# Nanobody substitutions against a CBS domain-containing protein

Target, a CBS domain-containing protein from Lacimicrobium: MLVKDMKLHLAVHYVNGSDNTQTARALMRRHRIGALLVVDSEKSPTGIITSHDLLEVDDFVCTPVSLHASSPLITVTPDDSIRRVSELMMKQHCHHLVVVSGSEVTGMLSSLDIVNFYLQAYSTE

Starting nanobody binder: QVQLQESGGGLVQAGGSLRLSCAASGSISNFNRMGWYRQAPGKQREFVAISKDGESLYAGSVKGRFTISRDNAKNTVYLQMNSLEPEDTAVYYCNVKRFSQRYWGQGTQVTVSA

Predicted starting complex, target first:
Amino acid sequence: MLVKDMKLHLAVHYVNGSDNTQTARALMRRHRIGALLVVDSEKSPTGIITSHDLLEVDDFVCTPVSLHASSPLITVTPDDSIRRVSELMMKQHCHHLVVVSGSEVTGMLSSLDIVNFYLQAYSTE
Amino acid sequence: QVQLQESGGGLVQAGGSLRLSCAASGSISNFNRMGWYRQAPGKQREFVAISKDGESLYAGSVKGRFTISRDNAKNTVYLQMNSLEPEDTAVYYCNVKRFSQRYWGQGTQVTVSA
């Protein structure tokens, strides 16, 4: 089973590395998500910031996203197996990975997305 | 797996200076966040300074007095502490974040006498 077999159709939400972590927290709350893609001033992907990263922030207004984001970006492709992705999450101690096709970000995959995929695969029984 | 070892703590008079060092057992790049936290007796561990990719951030109580620096070739982060005050007395911990993985040192004691 491959990443492309998962029904991932949500837009990837992003924040600039220079934005403050208050902005990142607000976006996560607004969209009810646990992670954002981090981009530079040219909109190039640089990392991921998660709600777990925000737990370490002391001053949300004064702290830029770049200082707490996970970088450099670790990516997977639509042709990667779900097993490979799961192993990578375990190795990196992370719950989110960015999906890229060629040079373009096409999605973000969470460990919960993997759980949901397996549950849907068994629901037709 | 990264192991961290702090050094440079000790006893100093108020107004004095100390330089803390933290050596990492693994390769540390500019993309990895390195930092210092401290914990005084009976208090929660608090942020002191962090550095990543040429950026630095300081707690308000130490800004202008403390300077974080790093030598990636030696896998080492430093904290230069000037104009020390008794309120700076704490165990100082080195912290490294490599992507999503976080590592802590054992700490080094800093004591500032009046």

The target site combines helical residues, including Asp53, Glu56, Leu67, His68 and Gln92, with loop stretches spanning Ala69–Ile74 and His93–His95. Each chain is numbered sequentially, without an antibody scheme, and all substitutions are in the binder. Every structure and binding outcome here is computed, and none is measured.

## Trial 1: F31L/R33F/S56N/Q101N

With F31L/R33F/S56N/Q101N, affinity will probably fall sharply relative to the starting design, the first running best. The variant cannot be placed reliably. Originally, CDR1 Phe31 rests against target Pro72, Arg33 bonds to target Glu56 and His68, and CDR3 Gln101 reaches the target Lys91 backbone; CDR2 Ser56 has no steady partner. Removing arginine's charge may matter, but the effects are inseparable.

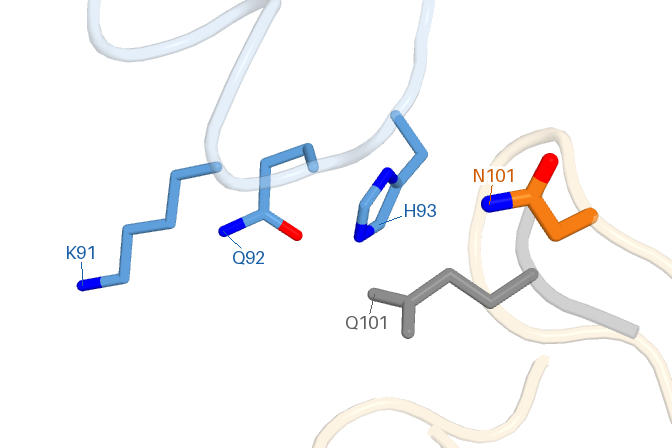
Q101N beside target Lys91, Gln92 and His93, with the old side chain gray, the new one orange and target residues blue. Each close-up shows one of several predicted models, with close polar atoms joined by dashes; the text goes by what most predictions agree on, which may be fewer bonds.

## Trial 2: R33F/F99Y

Predicted binding after R33F/F99Y is worse than that of the running best. Phe33 only grazes target Leu67, giving up arginine's salt bridge and hydrogen bond. In CDR3, Tyr99 retains phenylalanine's contacts with target Ser70, Ile74 and Cys94, but not Ser71 or Gln92. An uncharged ring at position 33 plausibly suits the acidic surface poorly.

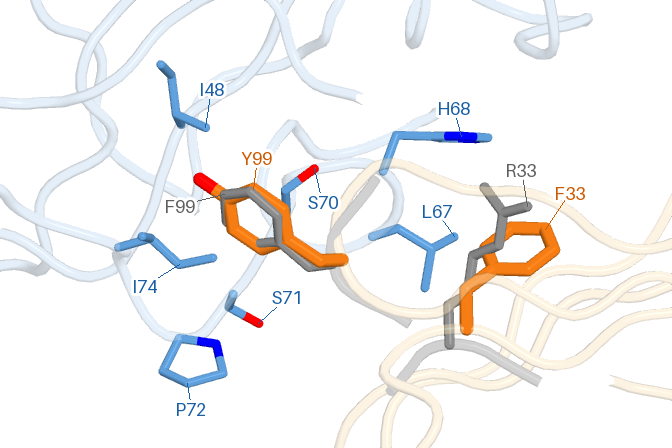
F99Y and R33F with target Leu67, His68, Ser70 and Ile74.

## Trial 3: E55L/F99Y

The modelled interface after E55L/F99Y is plausibly much less stable. CDR2 Glu55 had hydrogen-bonded to target Ser66 while lying against Leu67. Leucine cannot make that bond, but without a dependable model of the complex, neither substitution can be blamed alone.

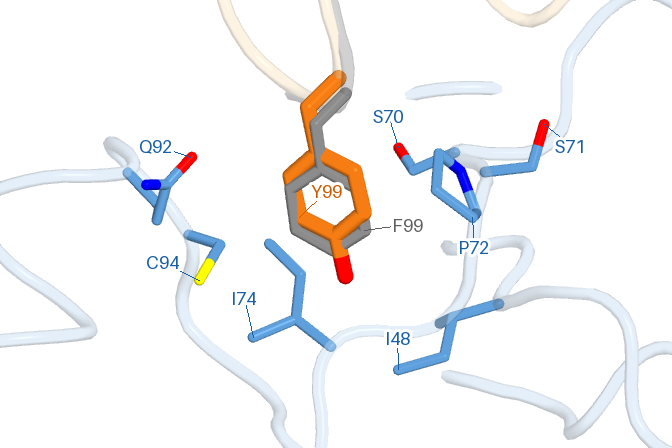
F99Y among target Ser70, Ile74, Gln92 and Cys94.

## Trial 4: K52S/S56L/K97M/S100T

Predicted binding after K52S/S56L/K97M/S100T: greatly reduced. No clear binding arrangement emerges. CDR2 Lys52 had bonded to target Ser71 and the Ser66 and Ala69 backbones, while CDR3 Lys97 paired with target Asp53 and Ser100 bonded to target Ser70. Serine lacks lysine's reach and methionine its charge, so losing both lysines is a likely contributor.

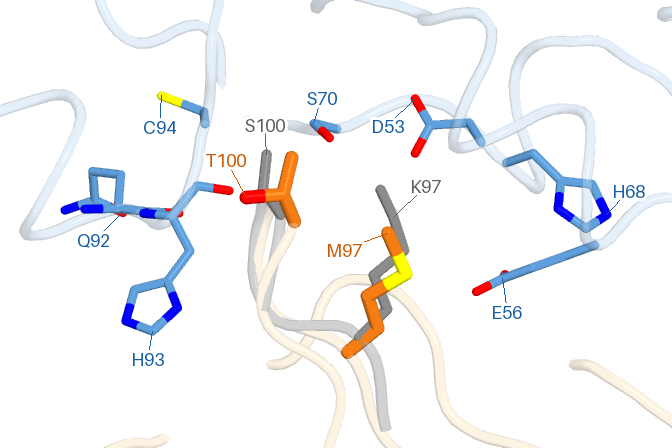
S100T and K97M laid onto the earlier design's pose, near target Asp53, His68, Ser70 and Cys94.

## Trial 5: F99I/S100Y

In the event of F99I/S100Y, affinity will probably drop steeply. Ile99 keeps its backbone bond to target Ser70 but otherwise meets only Pro72 and Ile74. Tyr100 gives up serine's hydrogen bond and takes over contacts with target Ser70, Ile74, Gln92 and Cys94. Binder Lys97 and Gln101 lose bonds to the target backbone, suggesting that moving the ring one position unsettles CDR3.

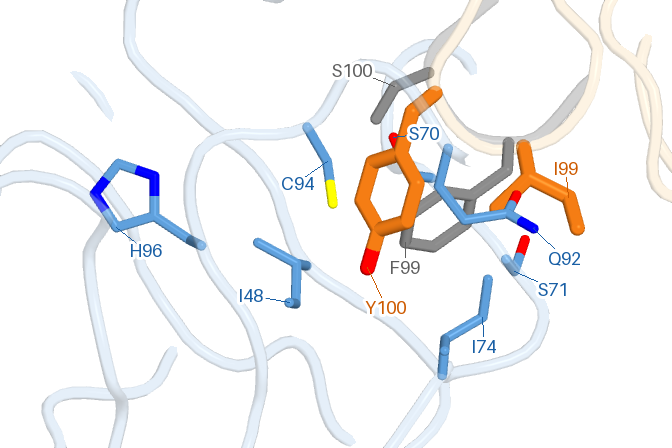
F99I and S100Y with target Ser70, Ile74, Gln92 and Cys94.

## Trial 6: N30S/F99Y

Binding after N30S/F99Y is predicted to exceed that of the running best, and both substitutions are carried forward. CDR1 position 30 has no steady contact before or after. Tyr99 preserves most of phenylalanine's contacts, including target Ile74 and Cys94. Binder Asn32 gains hydrogen bonds to target Ser71, and framework Phe47 a backbone bond to target Asp58, although Phe31 leaves target Pro72. The benefit may be indirect, since F99Y also appears in two poorer variants.

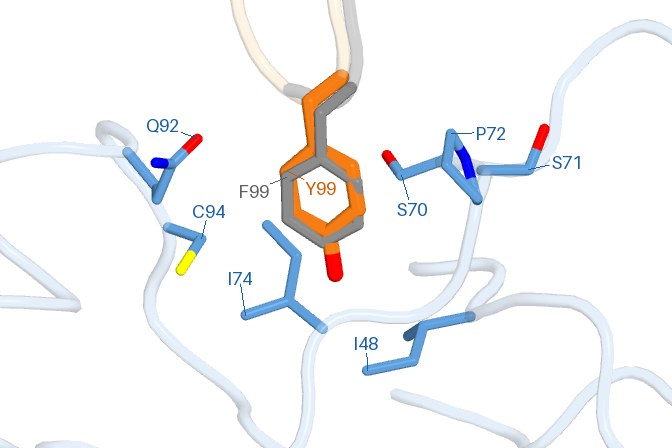
F99Y near target Ser70, Ser71, Ile74 and Cys94.

## Trial 7: R33Q/I50P/Y99D

The interface after R33Q/I50P/Y99D is expected to be far less stable, and its geometry is uncertain. Glutamine cannot replace Arg33's salt bridge to target Glu56. Proline may distort the strand where CDR2 Ile50 brushes target Leu67 and His68, and Asp99 would put charge beside nonpolar target Ile74. Any of these could contribute.

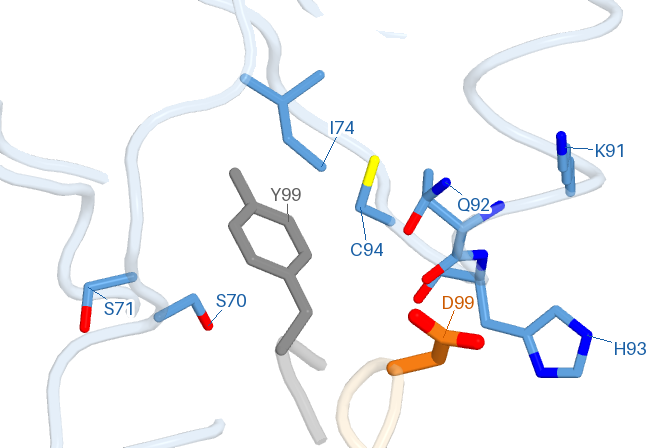
Y99D laid onto the earlier design's pose, near target Ser70, Ile74 and Cys94.

## Trial 8: R33K/E55L/L57G

Computed binding after R33K/E55L/L57G: sharply reduced. Lysine conserves the charge that Arg33 offers target Glu56, but Leu55 cannot bond to target Ser66, and glycine removes CDR2 Leu57's contact surface for target Thr63 and Leu67. The binder finds no convincing position, leaving the cause unresolved.

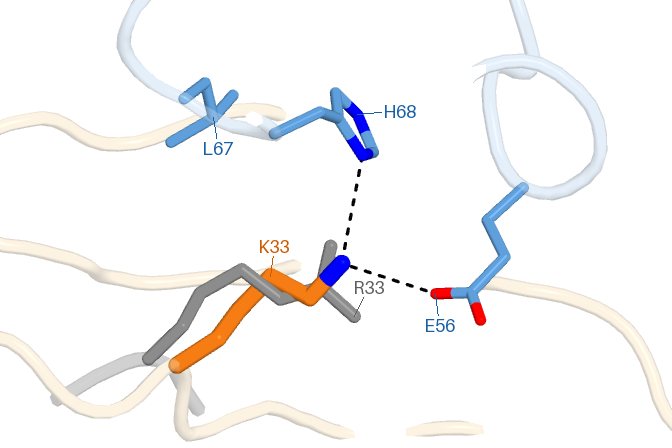
R33K beside target Glu56, Leu67 and His68.

## Trial 9: R33K/G54D/L57G

With R33K/G54D/L57G, affinity will probably increase, and this variant becomes the running best. Lys33 pairs with target Asp53 instead of Glu56 and bonds to the His68 backbone, both contacts that binder Lys97 gives up. CDR2 Asp54, like the glycine before it, has no steady partner, and Gly57 only skims target Leu67.

Binder Arg98, Tyr99 and Ser100 gain hydrogen bonds to target Gln92, the Pro72 backbone and the His93 backbone, respectively. A better-seated CDR3 may explain the gain. Compared with trial 8, this variant keeps Glu55 and adds Asp54, so either may account for the contrast.

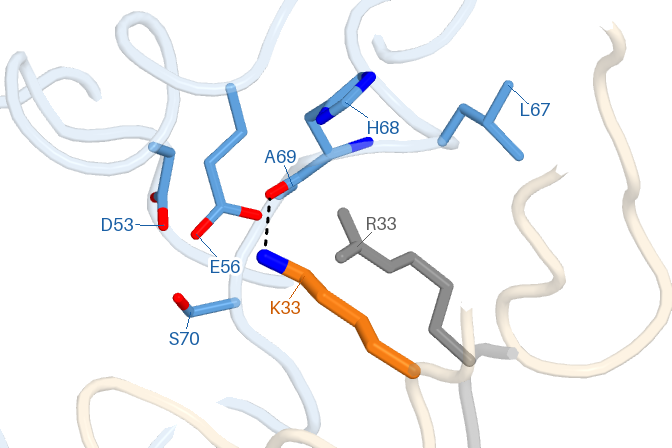
R33K with target Asp53, Glu56 and His68.

## Trial 10: E55L/Q101A

Modelled binding after E55L/Q101A is weaker than that of the running best. Leu55 lies against target Ser66 and Leu67 without glutamate's hydrogen bond, while Ala101 meets target His93 as glutamine did. The lost bond may carry a cost in this setting.

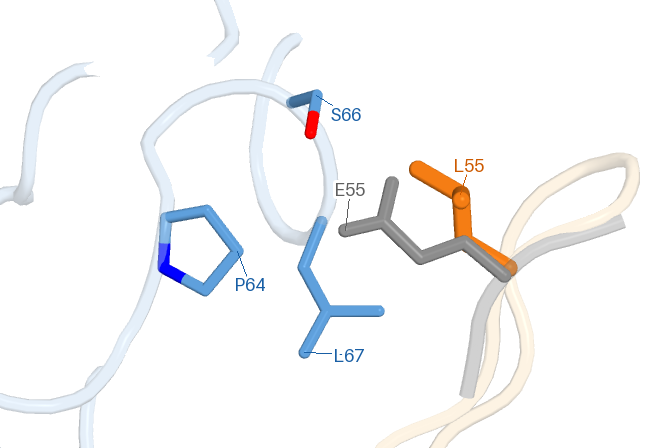
E55L near target Pro64, Ser66 and Leu67.

## Trial 11: N32D/Q101A

The modelled interface after N32D/Q101A is plausibly as stable as before, so the running best stands. CDR1 Asp32 keeps the bond to the target Ser71 backbone but trades the side-chain bond for contact with target Ser70 and Ser71. Ala101 still touches target His93, suggesting that a long side chain is unnecessary there.

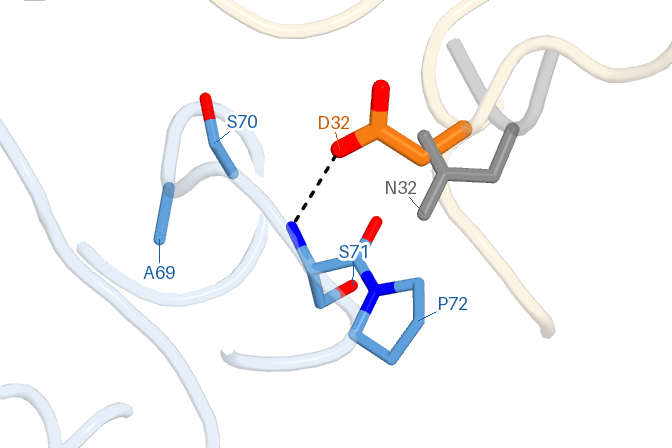
N32D beside target Ser70, Ser71 and Pro72.

## Trial 12: N32S/D53L/R98P/R102Y

Predicted binding after N32S/D53L/R98P/R102Y: much reduced. Binder positions 32 and 53 (CDR2) lose their bonds to target Ser71, and Pro98 loses arginine's bond to target Gln92. CDR3 Tyr102 exchanges a salt bridge with target Glu56 for contact with His52 and Glu56 and a hydrogen bond to target Asp53. Binder Lys33 also releases target Asp53 and His68. These dispersed polar losses seem to outweigh the new contacts.

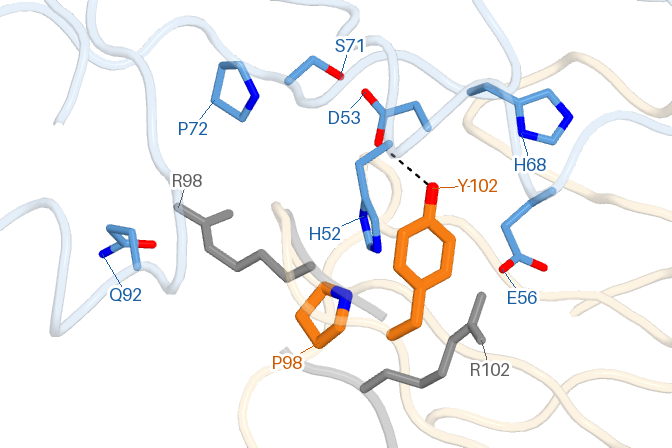
R102Y and R98P with target His52, Asp53, Glu56 and Gln92.

## Trial 13: K52L/E55Y/Y99T/Q101N

In the event of K52L/E55Y/Y99T/Q101N, affinity will probably decrease greatly. No trustworthy complex is obtained. Leucine cannot reproduce Lys52's hydrogen bonds to target Ser66, Ala69 and Ser71, and threonine lacks the ring that spans target Ile74 and Cys94. Both are plausible liabilities, though inseparable from the changes beside target Ser66 and His93.

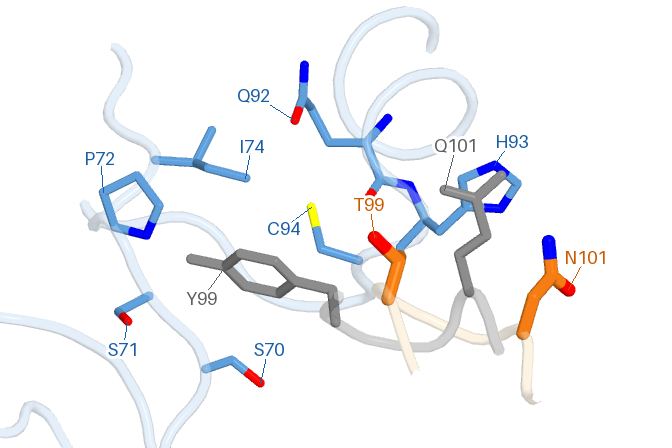
Y99T and Q101N laid onto the earlier design's pose, near target Ile74, His93 and Cys94.

## Trial 14: N32D/E55L

Binding after N32D/E55L is predicted to be far worse than that of the running best. The variant has no reliable placement. Altering the binder's partners for target Ser71 and Ser66 together may loosen CDR1 and CDR2, but the earlier contacts do not explain so large a decline.

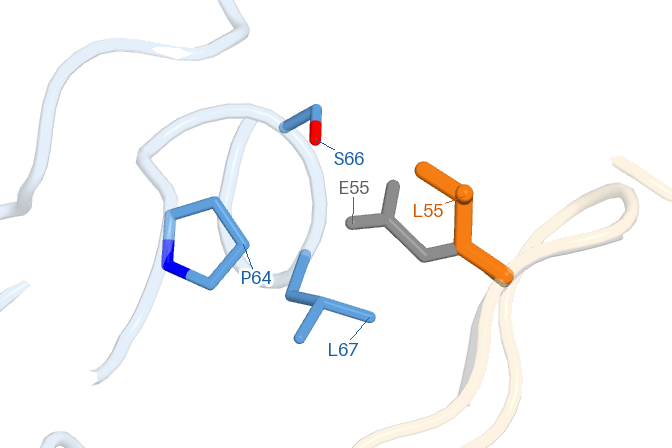
E55L with target Pro64, Ser66 and Leu67.

## Trial 15: N32D/E55L/Q101A/R102S

The modelled interface after N32D/E55L/Q101A/R102S is plausibly more stable, and all four substitutions enter the running best. Asp32 holds the target Ser71 backbone, Leu55 covers target Ser66 and Leu67, and Ala101 stays against target His93. Ser102 abandons arginine's salt bridge to target Glu56, and binder Lys52 loses its bond to the target Ser66 backbone.

The contacts do not explain the gain. Removing Arg102 might relieve crowding of positive charges near the acidic helix, but R102S is never tried alone. The contrast with trials 10 and 14 suggests that the effect of Leu55 depends on accompanying substitutions.

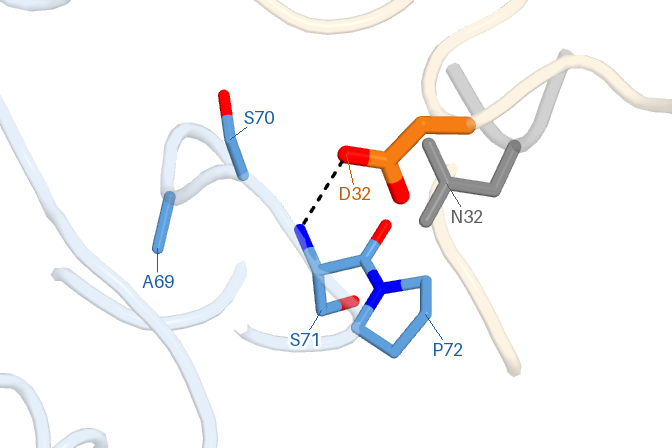
N32D near target Ala69, Ser70, Ser71 and Pro72.

## Trial 16: D32N/Y99F/S100E/Y103F

Computed binding after D32N/Y99F/S100E/Y103F: greatly reduced. Asn32 regains its bond to the target Ser71 side chain, but Phe99 loses tyrosine's bond to the target Pro72 backbone. Glu100 keeps the main-chain pairing with target His93, loses serine's additional bond there, and reaches target His52 and His95. CDR3 Phe103 loses a faint contact with target His93. The two missing hydroxyl bonds may matter more than the added contacts.

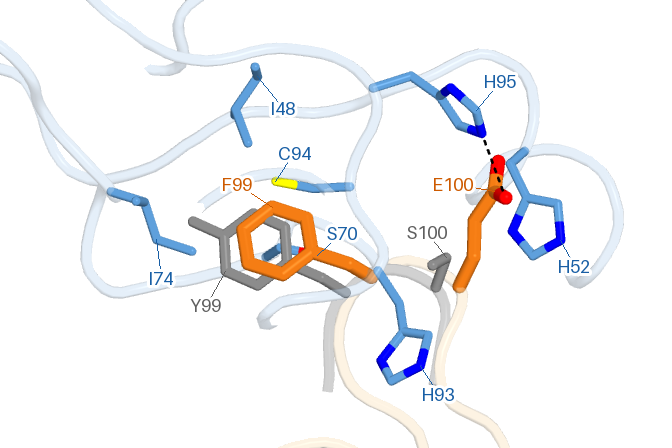
Y99F and S100E with target His52, Ile74, His93 and His95.

## Trial 17: D32P/G57Y/Y99F/A101Q

With D32P/G57Y/Y99F/A101Q, affinity will probably fall substantially, and the binder's position is unresolved. Proline may constrain CDR1 where Asp32 meets target Ser71, Tyr57 adds bulk near target Leu67, and Phe99 lacks the hydroxyl for target Pro72. Gln101 restores a residue previously accommodated beside target His93, making it a less likely cause.

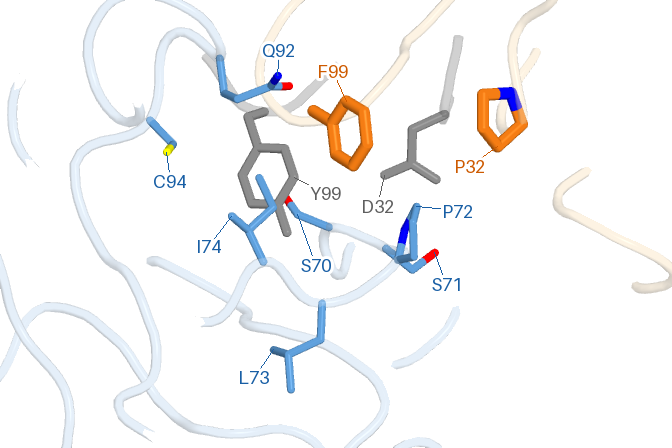
Y99F and D32P near target Ser71, Pro72 and Ile74.

## Trial 18: G57Y/R98L/Y99F

Predicted binding after G57Y/R98L/Y99F is much weaker than that of the running best. Again, no dependable arrangement emerges. Leu98 and Phe99 cannot supply the side-chain bonds to target Gln92 and Pro72, and Tyr57 may crowd target Leu67. Each reversion to Phe99 accompanies a steep decline, but always alongside other substitutions.

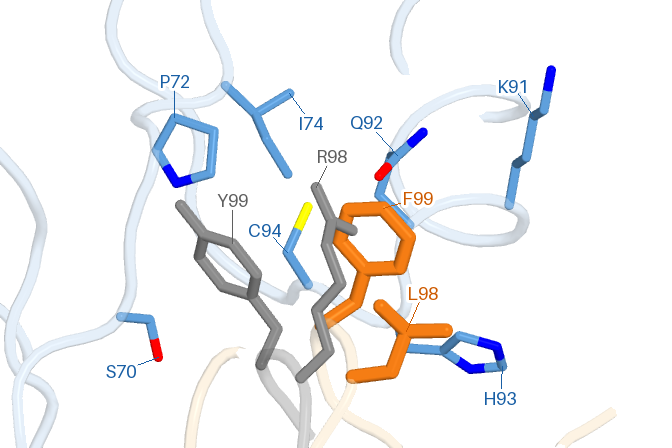
Y99F and R98L laid onto the earlier design's pose, near target Pro72, Ile74 and Gln92.

## The resulting design

The overall best comes from trial 15 and carries N30S/N32D/R33K/G54D/E55L/L57G/F99Y/Q101A/R102S. It is predicted to bind far better than the starting design, with a confidently modelled interface.

Final sequence: QVQLQESGGGLVQAGGSLRLSCAASGSISSFDKMGWYRQAPGKQREFVAISKDDLSGYAGSVKGRFTISRDNAKNTVYLQMNSLEPEDTAVYYCNVKRYSASYWGQGTQVTVSA

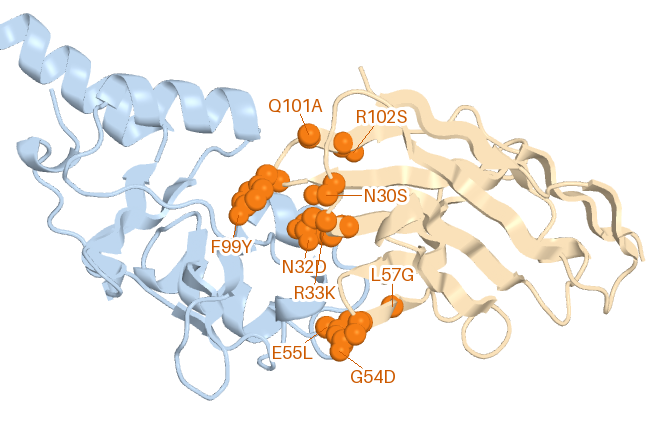
The whole final complex, with the target pale blue, the binder pale orange and side chains that differ from the start as orange spheres.

## What the target wants from a binder

The predictions favor positive side chains facing the acidic helix: binder Lys33 pairs with target Asp53, and Lys97 with target Glu56, which also accepts a bond from framework Tyr37. Binder Lys52 and Asp32 supply hydrogen bonds along the target's Ala69–Ser71 loop, with asparagine also tolerated at 32. Binder Ile50 and Leu55 provide nonpolar cover for target Leu67, although Leu55 is favored only in the final combination. Framework Phe47 rests against target Asp58.

In CDR3, the predictions favor Arg98 bonding to target Gln92, an aromatic Tyr99 spanning target Ile74 and Cys94 while bonding to the Pro72 backbone, and a small hydroxyl-bearing Ser100 beside target His93. Alanine suffices at 101, and the final design does without a salt bridge from 102.

The predictions disfavor variants that remove positive charge at binder positions 33, 52, 97 or 98, lose the ring at 99, enlarge 100, place tyrosine at 57, or introduce proline at 32, 50 or 98. These changes all occur in combinations, so their individual costs remain inferences.